# Side-chain substitutions in a nanobody directed at a cofactor biosynthesis domain

The target was a dinitrogenase iron-molybdenum cofactor biosynthesis domain-containing protein from Acidobacteriota, and the binder was a nanobody (VHH) of 113 residues. All structures and effects on binding described here were computed, and none was tested by experiment.

Target sequence: MKRIAIPLVGGKFSEHFGGAEQFALVAVDETTKKPTSIEVTAAPPHARGAFPAWLRERRVDAVIVGGIGGRASSMFSAYGIDVVTGVAGGDPAVLATAYVAGELSSRGSRCEGGHLHDCDHHEHP

Starting nanobody: QVQLVESGGGLVQPGRSLRLSCAASGYPIDLYSKAWYRQAPGKQRELVASINFLGSTDYADSVKGRFTISRDNGKNTVYLQMNSLKPEDTAVYYCNVGYGVYWGQGTQVTVSS

In silico complex, binder last:
Amino acid sequence: MKRIAIPLVGGKFSEHFGGAEQFALVAVDETTKKPTSIEVTAAPPHARGAFPAWLRERRVDAVIVGGIGGRASSMFSAYGIDVVTGVAGGDPAVLATAYVAGELSSRGSRCEGGHLHDCDHHEHP
Amino acid sequence: QVQLVESGGGLVQPGRSLRLSCAASGYPIDLYSKAWYRQAPGKQRELVASINFLGSTDYADSVKGRFTISRDNGKNTVYLQMNSLKPEDTAVYYCNVGYGVYWGQGTQVTVSS
């Protein structure tokens, strides 16, 4: 089983990692490449490094985001958690399945194409 | 892998009701978001109603209060209840699963006197 985290705002894919209100934690069977469950849970209180540490505690293997700040990205790298960036949206089950199937890869953080300070402007981990 | 078959369309008089069904096969759709779209002749396909993977619904303004999307995960089926039908509702109605990933072939709804 792979565990894939997808940030949500208003029940929809959140392009900004640090702005998440909830996370969809999708379990995907690595053999069949099919989703088996989705757990939606509130994001922890906003604090420096809270989101990456919290996701590590939940044994997340990867996170799918539009944009992510450098601090959070560095923490995920240190934890050995994969980060897919540049995703504009999609159904969590579809995104997670595509990741496990090797059909979803980073196209650069959406923060990379604009302003690094735009991601830091949100002041979220 | 997911195949979608719509049913329940037809010709009805204004003010009447229809219930559309979309039966999915090949894989359970309970974890996916579902939607109904429609396309009238010469117009672009438009979202009519959606029910996301959390069960939250959304509707086009033109159908609010008249149409209801629902799901029955045990039957692997999504529904559109269409009440108080108007000639402007005439279109081919399409079932969609996974926000554009899986599509049915469509079912015709014609509302005419």
């Amino acid at each position: 089983m792979k565990r894939i985290a997808i940030p949500l705002v208003g029940g929809k894919f959140s392009e900004h990692f640090g702005g998440a209100e909830q996370f969809a934690l999708v379990a995907v069977d690595e053999t069949t490449k099919k989703p088996t469950s989705i757990e939606v849970t509130a994001a922890p209180p906003h604090a420096r490094g809270a989101f990456p540490a919290w996701l590590r505690e939940r044994r997340v293997d990867a996170v799918i985001v539009g944009g992510i700040g450098g601090r959070a990205s560095s923490m995920f790298s240190a934890y050995g958690i994969d980060v897919v960036t540049g995703v504009a949206g999609g159904d969590p089950a579809v995104l997670a399945t595509a990741y496990v199937a090797g059909e979803l890869s980073s196209r650069g953080s959406r923060c990379e194409g604009g302003h690094l300070h735009d991601c830091d402007h949100h002041e979220h981990p | 892998q997911v195949q979608l078959v719509e049913s329940g369309g037809g010709l009805v008089q204004p003010g009447r009701s229809l219930r559309l069904s979309c039966a999915a096969s090949g894989y359970p759709i309970d974890l996916y978001s579902k939607a109904w779209y429609r396309q009238a002749p010469g117009k672009q396909r438009e979202l009519v109603a959606s029910i996301n993977f959390l069960g939250s619904t959304d509707y086009a303004d033109s159908v609010k209060g008249r149409f209801t999307i629902s799901r029955d995960n045990g039957k692997n089926t999504v529904y559109l209840q269409m009440n108080s039908l108007k000639p402007e509702d005439t279109a081919v109605y399409y079932c969609n699963v996974g926000y554009g990933v899986y599509w049915g072939q469509g079912t015709q709804v014609t509302v005419s006197s």

The site on the target combined a strand running from Lys33 to Ile38, the nearby strand residues Leu8 and Val40, and a loop (Gly90, Asp91) leading into a helix (Pro92, Ala93, Val94, Thr97). In the starting model, the binder's CDR1 lay across the strand and helix, CDR2 met a hydrophobic patch around target Ile38, and CDR3 lay by the loop and helix. Numbering is sequential along each chain and follows no antibody scheme. Each variant was made from, and compared with, the running best.

## Tyr99→Asp

Binder Tyr99, in CDR3, rested against target Gly90 and Asp91. With aspartate in its place, predicted binding was essentially unchanged, and the starting design remained the running best. Asp99 still touched target Asp91, while binder Phe53 exchanged target Leu8 for Val40. The ring therefore seemed dispensable, and a second acid near target Asp91 carried no evident net cost.

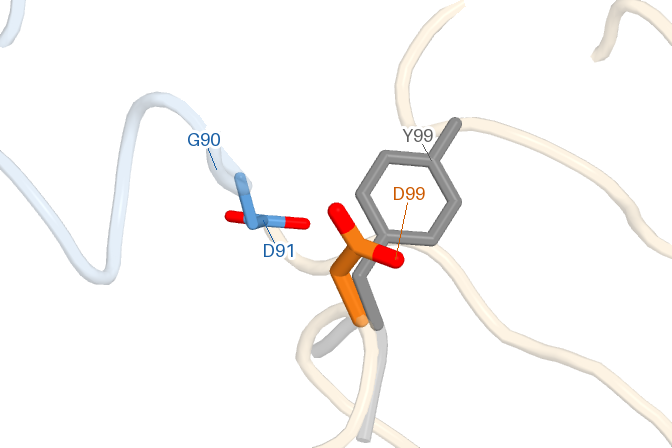
Tyr99→Asp beside target Gly90 and Asp91, with the old side chain in gray, the new one in orange and target residues in blue. Each close-up shows one of several predicted models, with close polar atoms joined by dashes; a bond that most other predictions lack is treated as absent in the text.

## Leu31→Phe + Phe53→Tyr

Leu31 of CDR1 lay along target Pro35, Thr36, Ser37 and Ile38, and Phe53 of CDR2 sat against target Leu8, Ile38 and Pro92. Predicted affinity fell sharply, and the variant could not be placed reliably on the target. A bulkier residue 31 may have crowded the strand, or the new hydroxyl may have suited the nonpolar patch poorly.

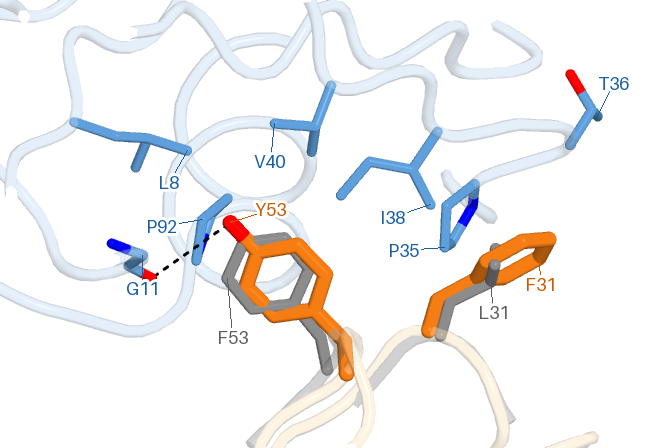
Leu31→Phe + Phe53→Tyr among target residues including Leu8, Pro35, Ile38 and Pro92.

## Tyr27→Lys + Leu31→Tyr

Tyr27 of CDR1 contacted target Lys34 and Pro35 and hydrogen-bonded to the backbone of the latter, while binder Leu31 covered the adjoining strand. This variant was a much poorer predicted binder, with no dependable bound arrangement. Lysine would bring a positive charge near target Lys34, and tyrosine would demand more room than leucine; either could have been responsible.

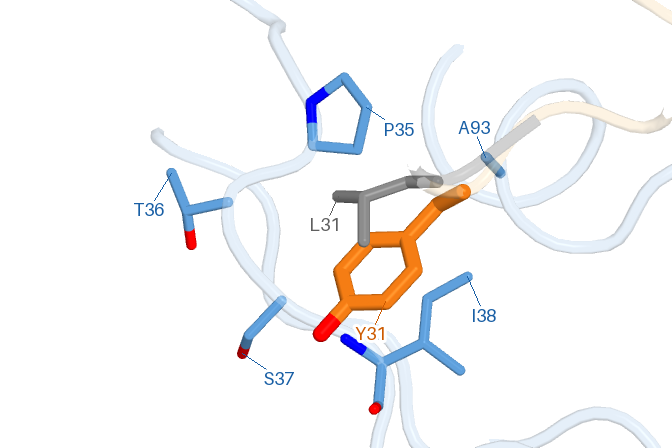
Leu31→Tyr near target Pro35 to Ile38 and Ala93, with the variant overlaid on the earlier design's pose.

## Tyr32→Thr

The ring of Tyr32, in CDR1, bridged strand and helix by touching target Pro35, Ala93 and Val94. Threonine was predicted to be very harmful. It formed a hydrogen bond to target Asp91 but gave up the ring's contacts, and binder Tyr27 shifted its hydrogen bond from the backbone of target Pro35 to that of Ala93. Binder Pro28 and Leu54 also reached target Pro35 and Gly11, respectively. The interface apparently rearranged around a side chain too short to span the gap.

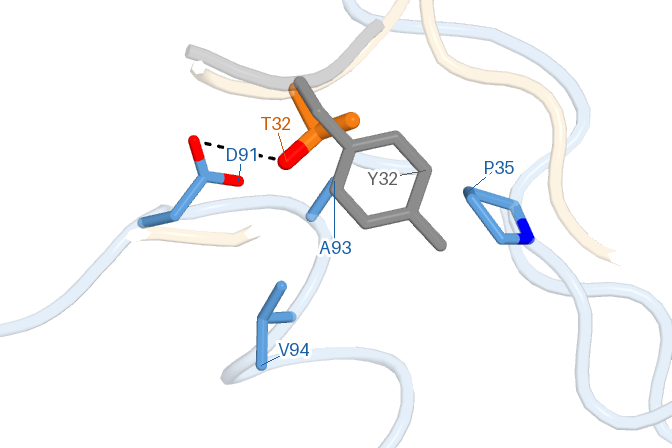
Tyr32→Thr with target Pro35, Asp91, Ala93 and Val94.

## Leu31→Gly + Gly98→Arg

Binder Leu31 covered the target strand from Pro35 to Ile38, whereas Gly98 of CDR3 only grazed target Asp91 and Val94. Predicted binding was greatly reduced, and no convincing complex emerged. The pair removed a hydrophobic side chain in one place and added a long, charged one where there may have been little room.

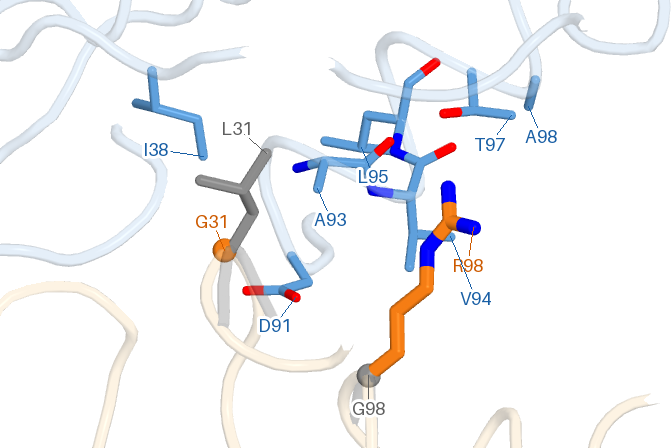
Leu31→Gly + Gly98→Arg near target Ile38, Asp91, Val94 and Thr97, superimposed on the earlier design's pose.

## Ser33→Gly + Phe53→Arg + Gly98→Gln

Ser33 of CDR1 hydrogen-bonded to target Asp91 through both backbone and side chain. Binder Phe53 occupied the hydrophobic patch, and binder Gly98 skirted target Asp91 and Val94. Together the substitutions were expected to hurt badly, and the binder's position became uncertain. The lost hydroxyl, a charge on a nonpolar surface and added bulk at position 98 were all plausible causes.

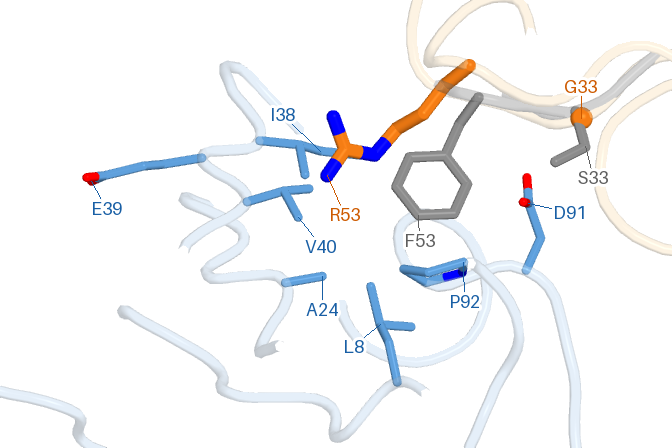
Phe53→Arg and Ser33→Gly near target Leu8, Ile38, Asp91 and Pro92, overlaid on the earlier design's pose.

## Ser33→Leu + Leu54→Asp + Tyr99→Ser

Binder Ser33 and Tyr99 both met target Asp91, and Leu54 of CDR2 leaned on target Val40. Predicted affinity dropped steeply, leaving no trustworthy model of the complex. The variant had set a nonpolar side chain beside a carboxylate and a carboxylate beside a nonpolar residue. These mismatches seemed likelier causes than the loss of the ring at position 99, which had been tolerated before.

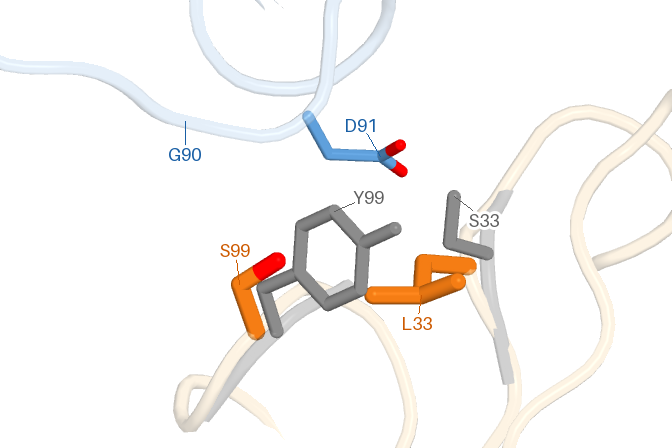
Tyr99→Ser and Ser33→Leu beside target Gly90 and Asp91, with the variant placed on the earlier design's pose.

## Tyr32→Phe + Ser33→Asn + Tyr99→Asp

Binder Tyr32 spanned target Pro35, Ala93 and Val94, Ser33 hydrogen-bonded to target Asp91, and Tyr99 lay against target Gly90 and Asp91. Predicted binding was improved, and this variant became the running best.

Phe32 retained the ring's contacts and also reached target Asp91. Asn33 kept the backbone hydrogen bond to that residue, with close packing in place of the serine's side-chain bond. Asp99 hydrogen-bonded to the backbone of target Asp91 despite the nearness of their like charges, and binder Phe53 again traded target Leu8 for Val40. Since Asp99 alone had been neutral, the gain probably needed one or both CDR1 substitutions, perhaps through a closer fit around target Asp91.

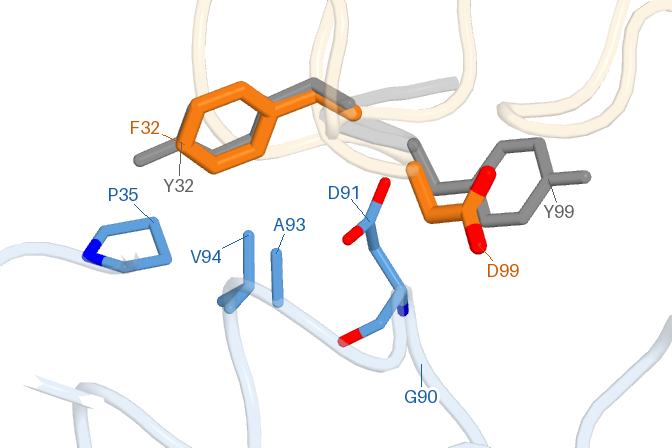
Tyr32→Phe and Tyr99→Asp with target Pro35, Gly90, Asp91, Ala93 and Val94.

## Gly26→Arg + Phe32→Gln + Asn33→Asp

Gly26 of CDR1 brushed target Lys34, binder Phe32 bridged strand and helix, and binder Asn33 held target Asp91. The variant was a far poorer predicted binder and lacked a well-defined position on the target. Besides removing the ring, it would have put positive charge near target Lys34 and further negative charge near target Asp91.

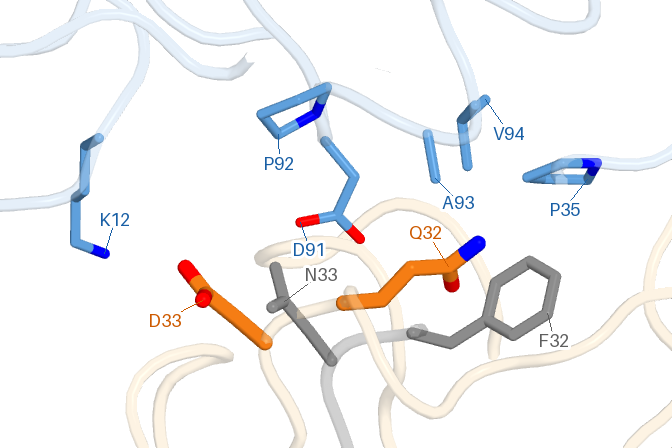
Phe32→Gln and Asn33→Asp among target residues including Pro35, Asp91, Ala93 and Val94.

## Leu54→Gln + Asp99→Gln

Binder Leu54 touched target Val40, and binder Asp99 was hydrogen-bonded to the backbone of target Asp91, close to its charge. Predicted affinity fell. Gln54 still reached target Val40, and Gln99 kept the hydrogen bond while contacting target Gly90 and Asp91. The contacts did not explain the decline, although a polar amide may be a poorer partner for valine than leucine is.

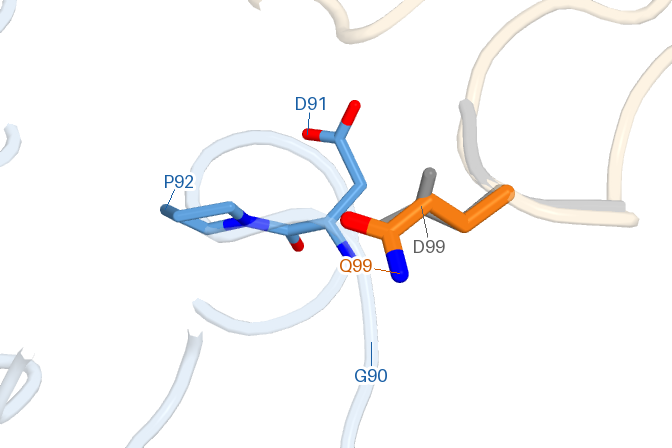
Asp99→Gln beside target Gly90, Asp91 and Pro92.

## Tyr27→Trp + Phe32→Leu + Gly98→Leu

The binder's Tyr27 and Phe32 both lay against target Pro35, and its Gly98 passed close to target Asp91 and Val94. The combination was predicted to be highly harmful, and the bound geometry was left in doubt. All the new side chains were hydrophobic, which suggested that size and shape mattered as well as nonpolar character.

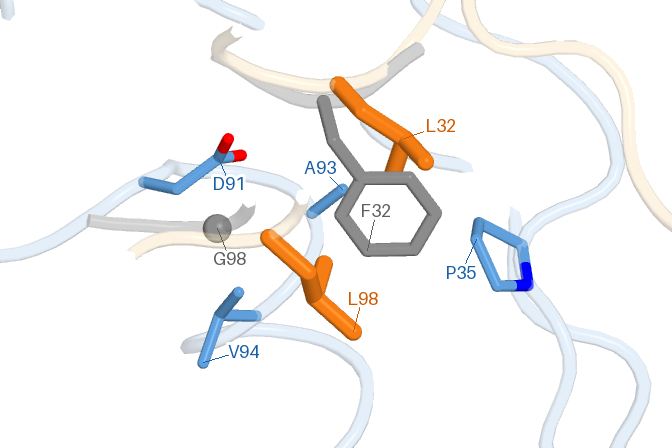
Phe32→Leu and Gly98→Leu near target Pro35, Asp91, Ala93 and Val94.

## Tyr27→Thr + Phe32→Pro + Leu54→Lys

Binder Tyr27 met target Lys34 and Pro35, Phe32 linked the target's strand and helix, and Leu54 covered target Val40. Predicted binding was severely reduced, with no credible docked structure. Both CDR1 rings at the interface were gone, proline may have distorted the loop, and lysine would have brought a charge to a nonpolar contact.

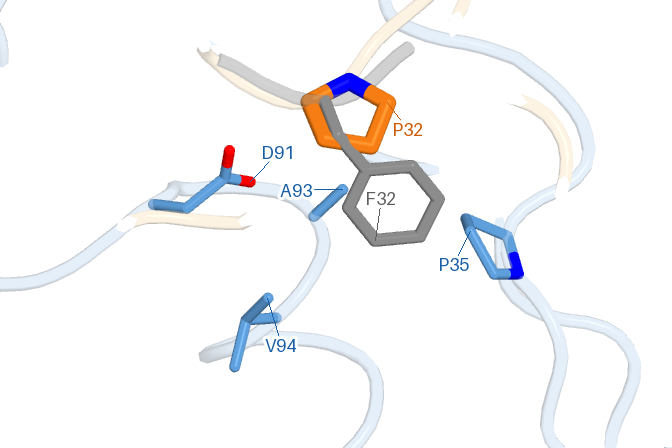
Phe32→Pro near target Pro35, Asp91, Ala93 and Val94, superimposed on the earlier design's pose.

## Lys34→Leu + Asp99→Gly

The binder's own Lys34, in CDR1, had no persistent contact with the target, while its Asp99 engaged target Asp91. The pair was expected to hurt considerably. Leu34 likewise stayed clear of the target, and Gly99 lost the hydrogen bond and only skimmed target Asp91. That loss, or a more flexible CDR3, could account for the result, but so could an indirect effect of Leu34 on the nanobody's structure.

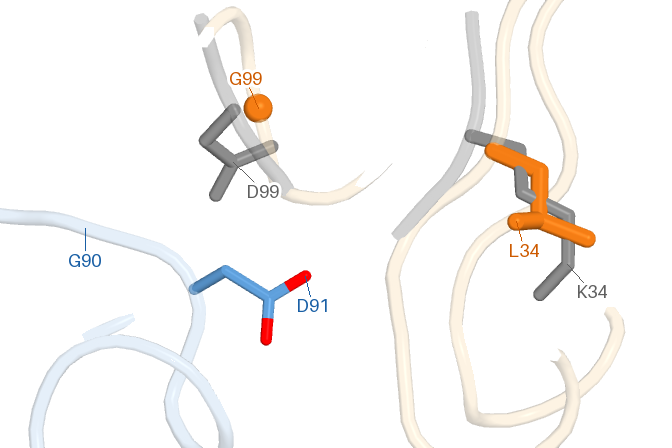
Asp99→Gly and the binder's Lys34→Leu, shown with target Gly90 and Asp91.

## Leu31→Ala + Asp58→Asn

Binder Leu31 ran along target Pro35 to Ile38, and Asp58 of CDR2 made no lasting contact. Predicted affinity fell a long way, and the model gave no reliable placement. Shortening the leucine was the likelier cause, as a methyl group could cover little of the strand, though neither substitution was tried alone.

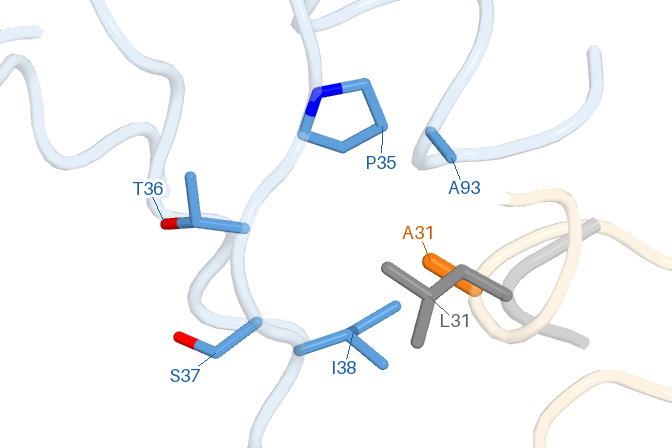
Leu31→Ala with target Pro35, Thr36, Ser37, Ile38 and Ala93.

## Gly98→Ala

Binder Gly98 made only glancing contact with target Asp91 and Val94. Adding a methyl group was predicted to be very harmful. Ala98 pressed against target Asp91, while binder Phe32 lost contact with target Pro35 and binder Asn33 lost its packing with target Asp91. The methyl may have acted as a wedge, or disfavored a backbone conformation open to glycine. Either reading fitted the earlier variants with arginine, glutamine or leucine here.

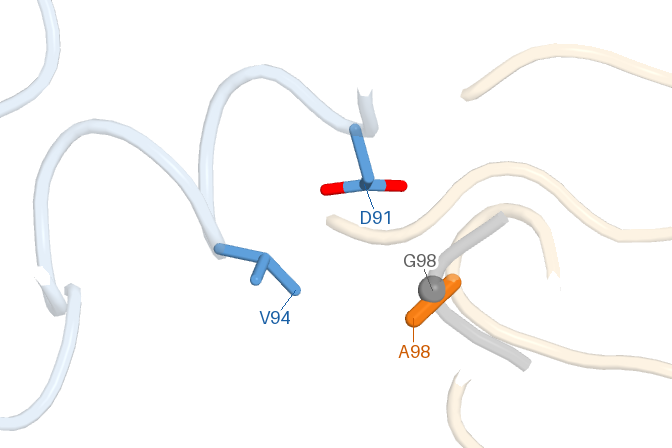
Gly98→Ala beside target Asp91 and Val94.

## Ser56→Ile

Ser56 of CDR2 had no consistent contact with the target. Isoleucine was predicted to be helpful, and this variant became the running best. Ile56 lightly touched target Gly10 and Gly11, and binder Asn52 gained a hydrogen bond to the backbone of target Gly11. Glycines leave the backbone exposed, and the larger, branched side chain may have helped CDR2 settle against this loop.

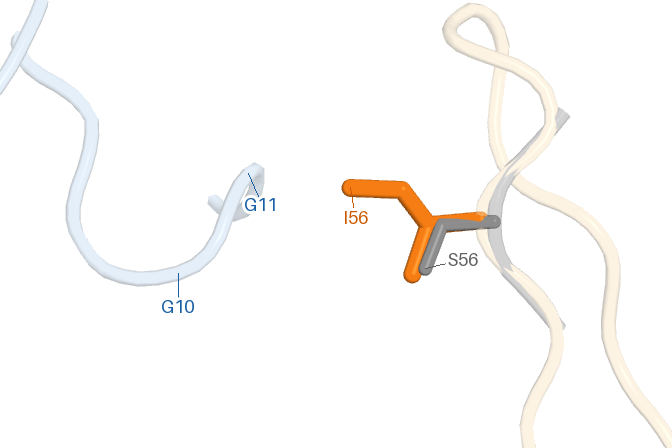
Ser56→Ile near target Gly10 and Gly11.

## Tyr27→Arg + Leu31→Phe

Binder Tyr27 lay against target Lys34 and Pro35, bonding to the latter's backbone, and binder Leu31 followed the strand to target Ile38. This variant was a much poorer predicted binder. Arg27 made only faint contact with target Lys33, Lys34, Pro35 and Thr97. Phe31 kept the leucine's partners, but binder Phe32 lost target Pro35. Arginine was probably ill suited to the neighboring lysines, although Phe31 may also have displaced the adjacent ring.

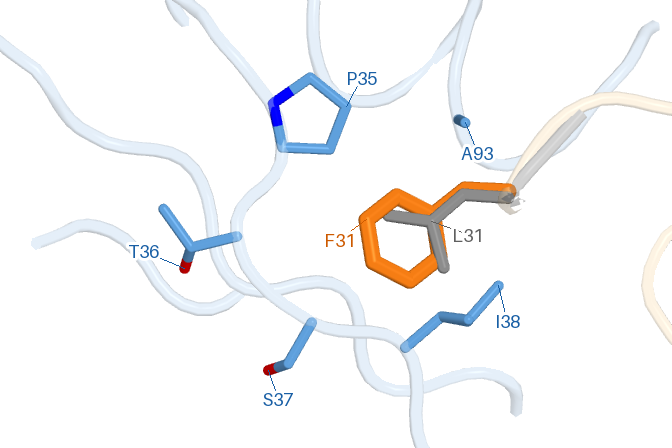
Leu31→Phe with target Pro35, Thr36, Ser37, Ile38 and Ala93.

## Pro28→Leu + Asp30→Gly

Neither Pro28 nor Asp30, both in CDR1, was in sustained contact with the target. Predicted affinity rose, and the variant became the running best. Leu28 grazed target Thr36, Gly30 stayed out of contact, and the backbone of binder Gly26 formed a hydrogen bond to target Lys34. Meanwhile, the bonds from binder Tyr27 to target Pro35 and from binder Asn52 to target Gly11 disappeared, as did a contact between binder Asp99 and target Gly90. This exchange did not clearly explain the gain. Removing a proline and adding a glycine may have freed CDR1 to fit the strand better.

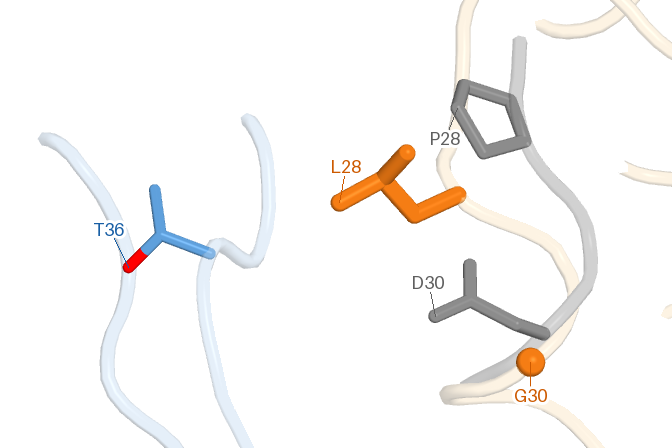
Pro28→Leu + Asp30→Gly near target Thr36.

## Phe32→His

Binder Phe32 contacted target Pro35, Asp91, Ala93 and Val94. With histidine, predicted binding was greatly reduced. His32 hydrogen-bonded to target Asp91 and stayed against the helix, but no longer reached target Pro35. As with threonine, a new polar bond apparently could not compensate for losing the hydrophobic bridge to the strand.

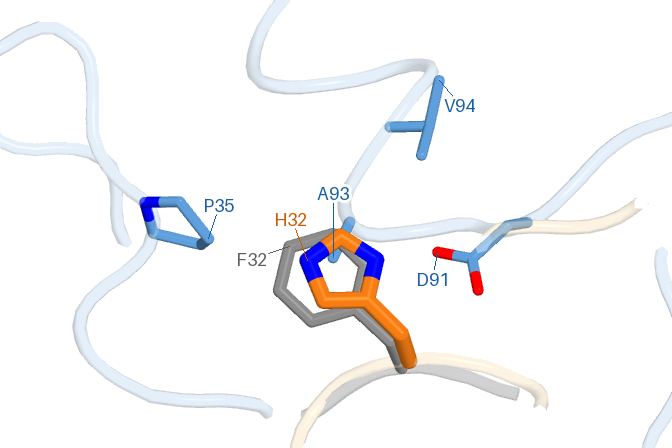
Phe32→His with target Pro35, Asp91, Ala93 and Val94.

## The resulting design and the preferences of the site

The best design carried Pro28→Leu + Asp30→Gly + Tyr32→Phe + Ser33→Asn + Ser56→Ile + Tyr99→Asp. It was a far better predicted binder than the starting nanobody, and its interface was modeled with confidence.

Final nanobody: QVQLVESGGGLVQPGRSLRLSCAASGYLIGLFNKAWYRQAPGKQRELVASINFLGITDYADSVKGRFTISRDNGKNTVYLQMNSLKPEDTAVYYCNVGDGVYWGQGTQVTVSS

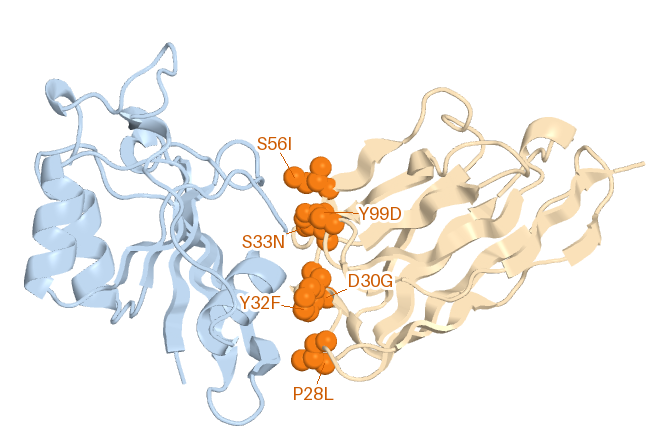
The final complex, with the target in pale blue, the binder in pale orange and side chains that differ from the start as orange spheres.

The predictions favored an interface led by CDR1. Binder position 32 called for phenylalanine or tyrosine, joining target Pro35 to Ala93 and Val94, and position 98 for glycine; single substitutions supported both preferences. Binder Tyr27 against target Lys34 and Pro35, and Leu31 along the strand, also appeared worth keeping, although they were only ever changed in combination. The same caution applied to hydrophobic Phe53 and Leu54 on the patch formed by target Ile38, Val40 and Pro92. Binder Val101 contacted target Val94 and was never varied.

Around target Asp91, the models favored a small, neutral, polar residue at binder position 33 with its backbone hydrogen bond intact, and accepted tyrosine or aspartate at 99. Further predicted gains lay at the margins, with Ile56 near the target's glycine loop and the Leu28 and Gly30 pair in CDR1. The predictions argued against any side chain at 98 and smaller or more polar residues at 32. Less directly, they also disfavored shrinking or enlarging Leu31, placing positive charge near target Lys33 and Lys34, and bringing polar or charged groups onto the hydrophobic patch.